# Side-chain replacements in a minibinder against the AMT1 carrier domain

The target is the carrier domain of AM-toxin synthetase AMT1 from *Alternaria alternata*.

Target sequence: PPVTDMEKHVQKLWARVLTLENAGEISLDDSFIRLGGDSIAAMKLVSLAAKAGLGLTVAQIFRHTKLEDQARHVTLLT

Starting binder sequence: MTREELLRALREDLALTQFILPHMIRDLTRAVRSGAISDPEDIADSSATIGALAREIEELQRRIGEVEGQ

This is the structural model for those sequences.
């Protein structure tokens, strides 16, 4: 299925946090934890998301580790 | 959502958040001590995230108390 705009944003954030070269190669069913995300990476993800105008909490990251699930719970900060 | 379903959801969120917080503090402390994190802005951002998590715990506790008192 097509990747949504929010899923693309999350892919880019994950790639930056996890030091991955190509955000587009992250599958929608990939897990933040399985790709090497830890507590430090989660804190960086929250910070980078906020700077991009996106609301995401540490609890949401650990509750929704799969990319597509996490993207559904991201909010827009205004 | 029934009162009992709401309480269960709030308590599960609280338990998860309470579990995560001390691990985040420990991991940040270790990262700073080892030099894995040294940029002051990164430290400040991580500290702010930990603070937000602590405030979330307080808010969840408050909401649970309100629902229990209904």
């Amino acid at each position: 299925p097509p990747v949504t705009d929010m899923e693309k944003h999350v892919q880019k954030l994950w790639a930056r946090v996890l030091t991955l070269e190509n955000a587009g190669e992250i599958s929608l069913d990939d897990s933040f934890i399985r790709l090497g995300g830890d507590s430090i990476a989660a804190m960086k993800l929250v910070s980078l998301a906020a700077k991009a105008g996106l609301g995401l909490t540490v609890a949401q990251i650990f509750r929704h580790t799969k990319l597509e699930d996490q993207a559904r719970h991201v909010t827009l900060l205004t | 959502m029934t009162r009992e379903e709401l309480l269960r959801a709030l308590r599960e969120d609280l338990a998860l958040t309470q579990f995560i917080l001390p691990h985040m503090i420990r991991d940040l402390t270790r990262a700073v001590r080892s030099g894995a994190i040294s940029d002051p802005e990164d430290i400040a951002d991580s500290s702010a995230t930990i603070g937000a998590l602590a405030r979330e715990i307080e808010e969840l506790q408050r909401r649970i108390g309100e629902v229990e008192g209904q």

All structures and binding effects described here are computed predictions, not measurements.

## Trial 1: T49V

In the binder's second helix, T49 rests against target M43 and V46. With valine in its place, computed binding goes up sharply, and this variant becomes the running best. V49 touches the same residues, although binder D45 and S46 lose their packing against target S47 and M43, respectively. Exchanging a hydroxyl for a methyl group probably suits this nonpolar patch while preserving the fit.

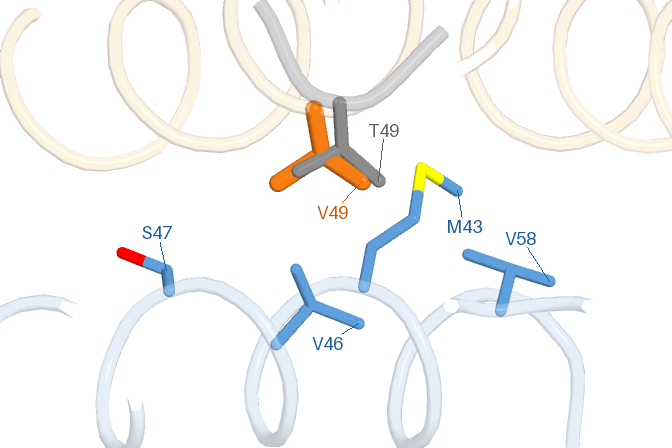
T49V beside target M43, V46, S47 and V58, with the old side chain gray, the new one orange and target residues blue. These views use one predicted model apiece and draw its polar contacts as dashes; the text follows the consensus of the predictions, so the two can differ.

## Trial 2: D13E

D13, in the binder's first helix, forms a salt bridge with target R63. Lengthening it to glutamate is expected to help, and the replacement is kept. E13 makes the same bridge, and its extra methylene may let the charges meet with less strain.

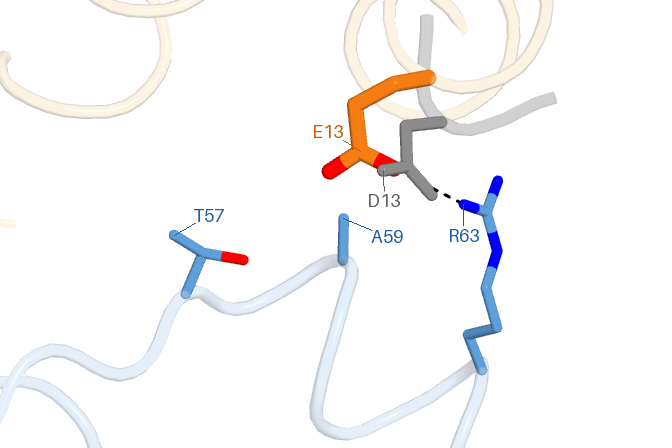
D13E with target T57, A59 and R63.

## Trial 3: E56L

Leucine replaces binder E56, a second-helix residue that only grazes target T57. Computed binding falls steeply, so glutamate stays. L56 finds no lasting partner. Elsewhere, binder L28 takes over from I37 against target I40, while binder E41 gains a salt bridge to target K51 and binder D45 a hydrogen bond to target S47. These shifts do not explain so large a loss.

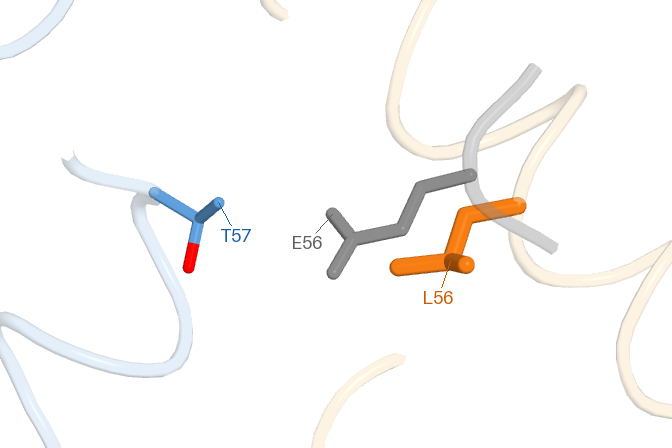
E56L near target T57.

## Trial 4: E56Y

The same binder glutamate, at the edge of target T57, now becomes tyrosine. This is expected to hurt greatly, and the running best stands. Y56 also makes no consistent contact with the target. Since both replacements remove a negative charge, longer-range electrostatics may matter here, though the contacts do not establish it.

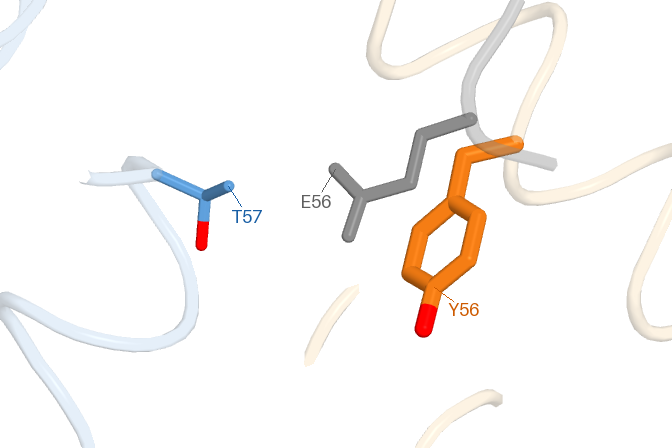
E56Y near target T57.

## Trial 5: M24H

Histidine replaces M24, which extends from the binder's first helix to target S39, M43, V58 and F62. Computed binding drops by a wide margin, and methionine is retained. H24 reaches the same residues and adds a hydrogen bond to S39. Binder D45 also gains one to target S47, while binder I37 leaves target I40. The new bonds probably cannot repay the cost of putting a rigid, polar ring in a largely hydrophobic site.

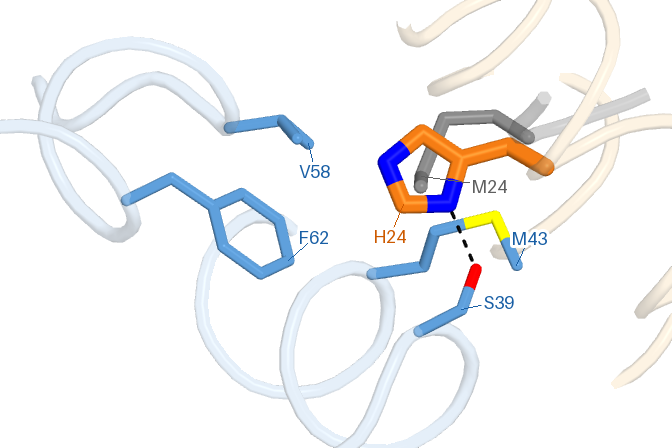
M24H among target S39, M43, V58 and F62.

## Trial 6: L16G

Binder L16, lying against target A59 and R63, is cut back to glycine. Computed binding goes down, so leucine remains. G16 has no stable hold on the target, and binder E13 loses its bridge to target R63 as binder I20 parts from target V58. Leucine likely supplies packing that steadies its neighbours, and glycine may also loosen the first helix.

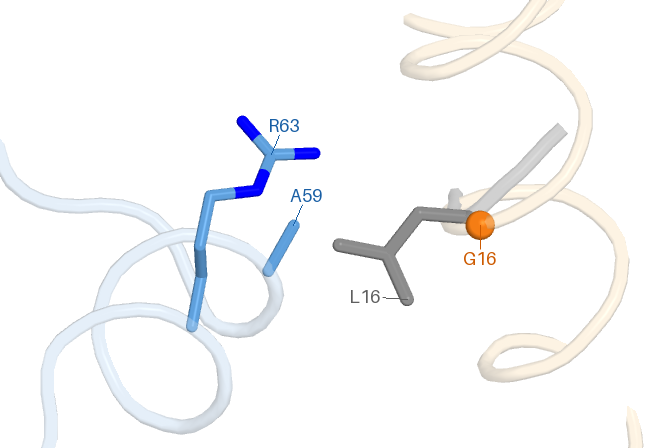
L16G opposite target A59 and R63.

## Trial 7: D27L

D27 in the binder's first helix sits against target S39 and hydrogen-bonds to it. Replacing it with leucine is expected to hurt severely, and the change is dropped. The variant cannot be placed reliably on the target, so its contacts are unknown. Leucine's side chain cannot form that hydrogen bond, which suggests that aspartate helps position the binder.

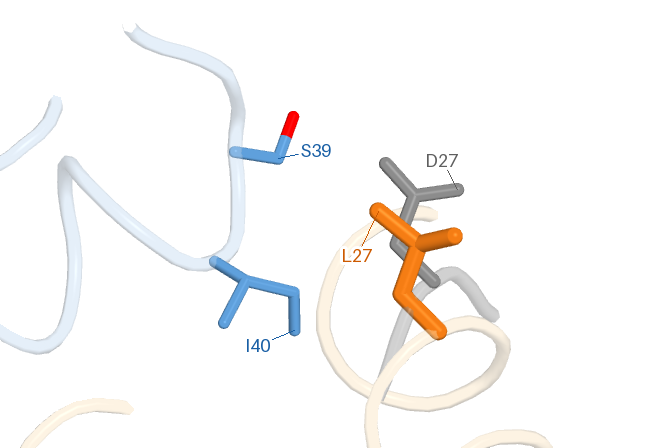
D27L with target S39 and I40.

## Trial 8: V49I

Binder V49, seated on target M43 and V46, grows by one carbon to isoleucine. The result is a large fall in computed binding, and valine stays. I49 keeps both partners, but binder I20 loses target V58 and binder M24 loses target S39. The site appears tight enough that extra bulk disturbs the seating of the other helix.

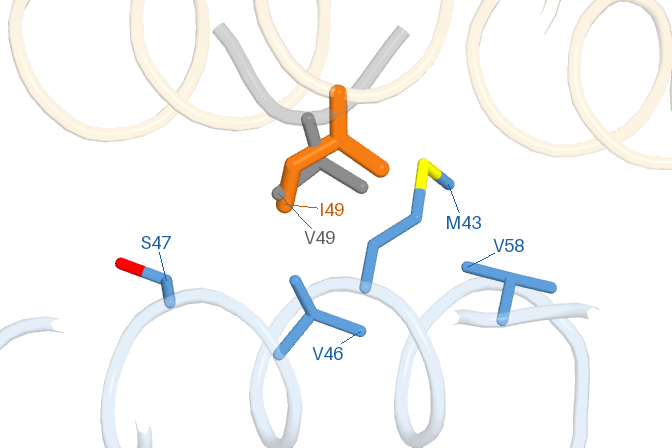
V49I beside target M43, V46, S47 and V58.

## Trial 9: I37F

Phenylalanine replaces I37, a binder loop residue touching target I40. Computed binding declines, leaving the running best unchanged. F37 still meets I40, and binder S46 gains contact with target M43. The contacts offer no clear cause, though a flat ring may fit here less well than a branched chain.

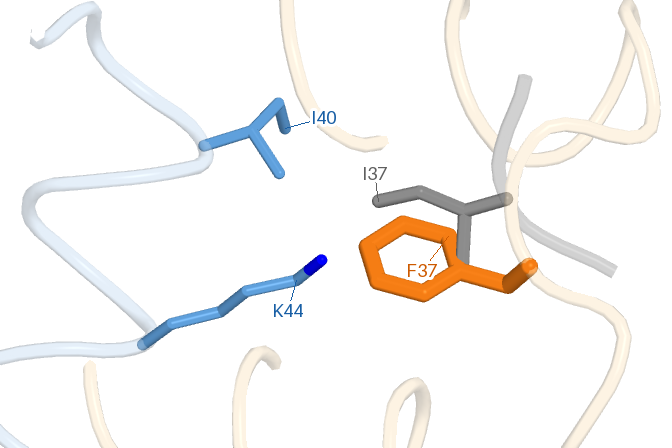
I37F near target I40 and K44.

## Trial 10: I20L

I20, in the binder's first helix, contacts target V58 and A59 and is changed to its isomer leucine. Computed binding goes up, and the replacement joins the running best. L20 keeps those partners and also reaches target F62. Moving the branch away from the backbone probably improves access to the ring, and leucine generally suits helices better.

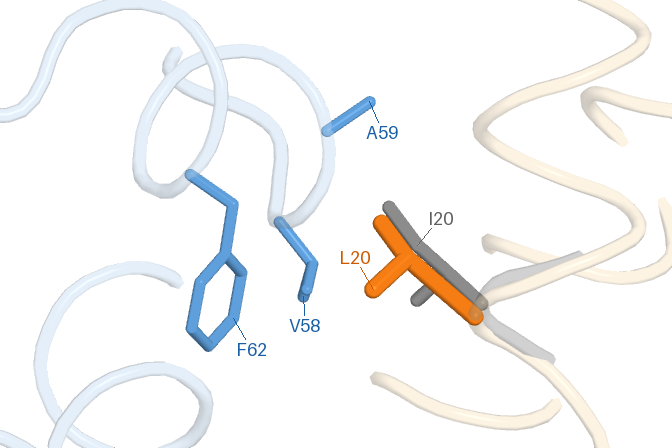
I20L with target V58, A59 and F62.

## Trial 11: I50V

Binder I50, which leans on target M43 from the second helix, is shortened to valine. Computed binding holds about level, and isoleucine is retained. V50 still touches M43, as binder L28 now does too, perhaps making up for the missing carbon.

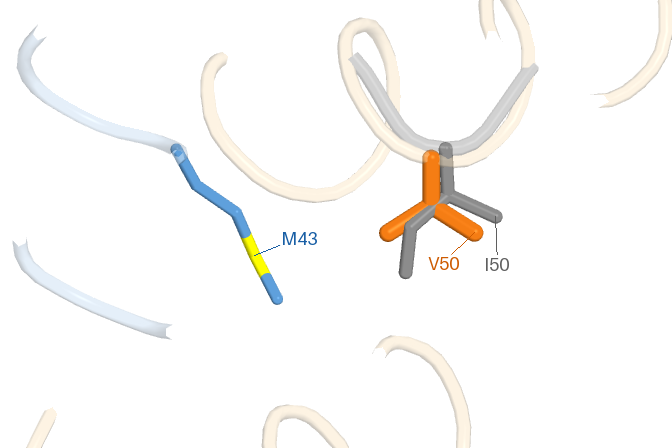
I50V against target M43.

## Trial 12: V49M

Methionine takes the place of binder V49 against target M43 and V46. It is expected to hurt badly and is not carried forward. No dependable bound arrangement emerges, so new contacts cannot be assigned. Together with threonine and isoleucine, the result suggests that this position needs a side chain both small and nonpolar.

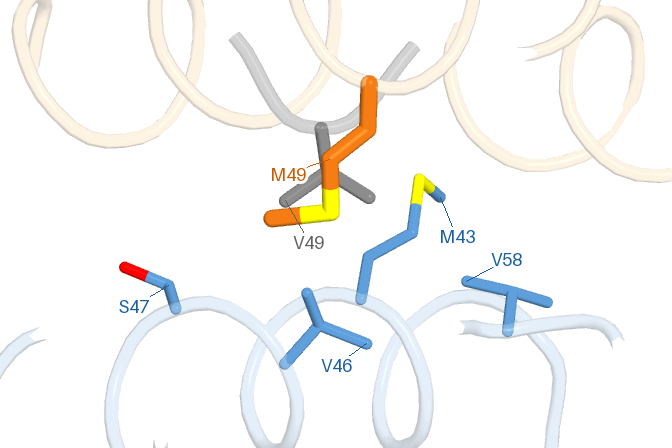
V49M with target M43, V46, S47 and V58.

## Trial 13: E12D

E12, in the binder's first helix, is linked to target R63 by a backbone hydrogen bond. Shortening it to aspartate leaves computed binding essentially unchanged, and the running best stays as it is. D12 preserves the bond, which plausibly depends little on side-chain length.

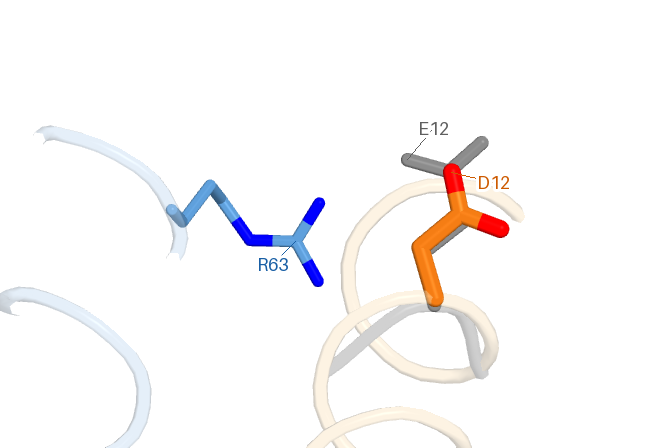
E12D beside target R63.

## Trial 14: T17A

Alanine replaces binder T17, a first-helix residue that just brushes target A59. There is little movement in computed binding, and threonine stays. A17 makes no persistent contact, and binder A31, L53 and E56 lose touch with target I40, V58 and T57, respectively. Those contacts may contribute little in themselves.

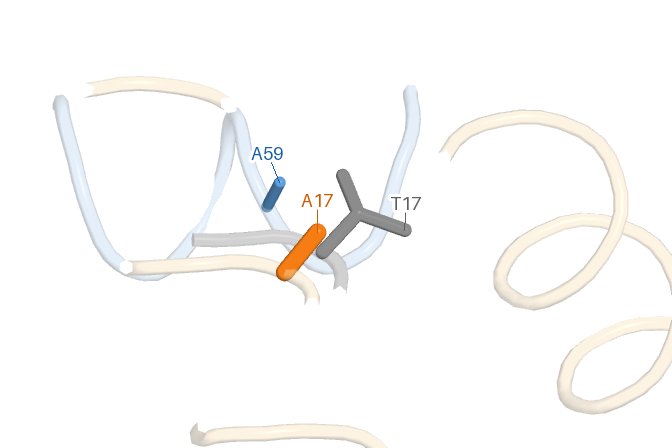
T17A near target A59.

## Trial 15: E12D and S46L

Binder E12, with its backbone hydrogen bond to target R63, becomes aspartate, while binder S46, which skims target M43 from the second helix, becomes leucine. Computed binding rises, and both replacements are kept. D12 retains the bond and L46 settles against target M43 and K44, although binder A31 slips off target I40. Because E12D alone makes little difference, the gain probably comes from leucine covering the methionine and the lysine's nonpolar stem.

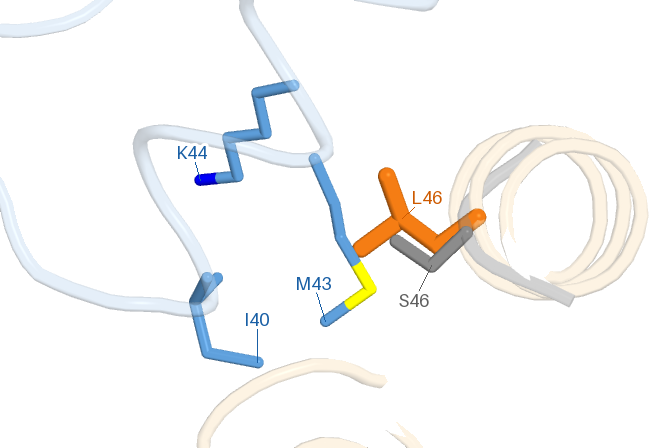
S46L with target I40, M43 and K44.

## Trial 16: A31L

A31, in the binder's first helix, has only marginal contact with target I40. Enlarging it to leucine is expected to hurt, so alanine remains. L31 does reach I40, and binder M24 gains target F62. However, binder D27 shifts its packing from target S39 to I40, and binder I37 loses I40. The larger side chain seems to displace useful neighbours.

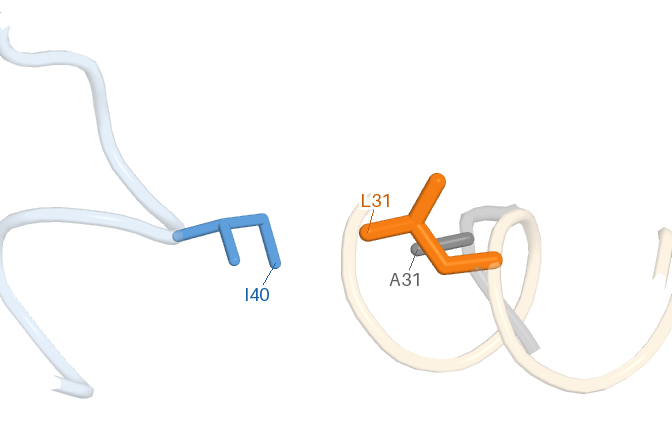
A31L beside target I40.

## Trial 17: L16M

Binder L16, resting on target A59 and R63, is exchanged for methionine. Computed binding is about the same, and leucine is kept. M16 holds both partners and extends to target F62. The added contact may be offset by the cost of ordering a more flexible chain.

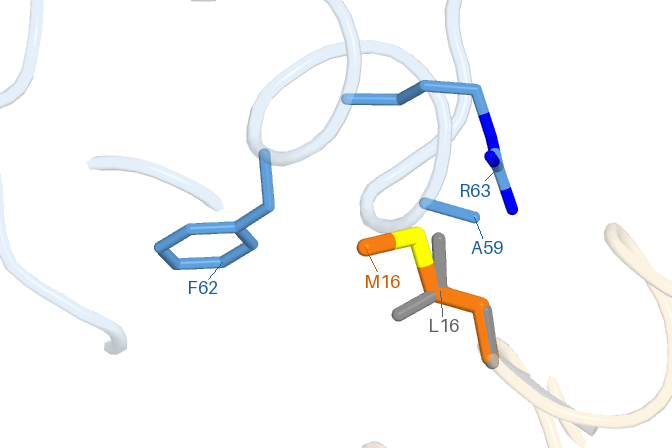
L16M with target A59, F62 and R63.

## What the target wants from a binder

The best design overall carries E12D, D13E, I20L, S46L and T49V. Its computed binding is far above that of the start, and its interface is predicted with confidence.

Final binder sequence: MTREELLRALRDELALTQFLLPHMIRDLTRAVRSGAISDPEDIADLSAVIGALAREIEELQRRIGEVEGQ

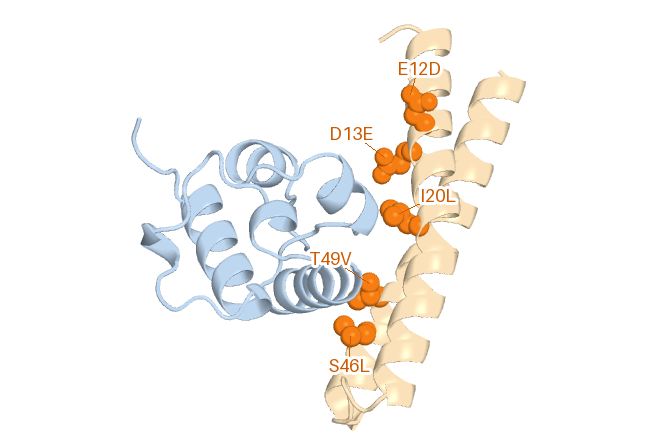
The final complex, with the target pale blue, the binder pale orange and side chains that differ from the start as orange spheres.

The predictions favor a closely fitted nonpolar surface over target M43, V46, V58, A59 and F62. On the binder's first helix, that means leucine or methionine at 16, leucine at 20 and methionine at 24. On the second, it means leucine at 46, valine at 49 and isoleucine or valine at 50. In the binder's loop, isoleucine at 37 is preferred to phenylalanine against target I40.

Around this core, the predictions favor acidic binder residues: D27 hydrogen-bonded to target S39, E13 paired with target R63, and E56 near target T57, although the reason for the last is unclear. Binder position 12 accepts either acid. The predictions disfavor hydrophobic replacements at binder positions 27 and 56, histidine at 24, glycine at 16 and added bulk at 31 or 49, where even one carbon beyond valine carries a large computed cost.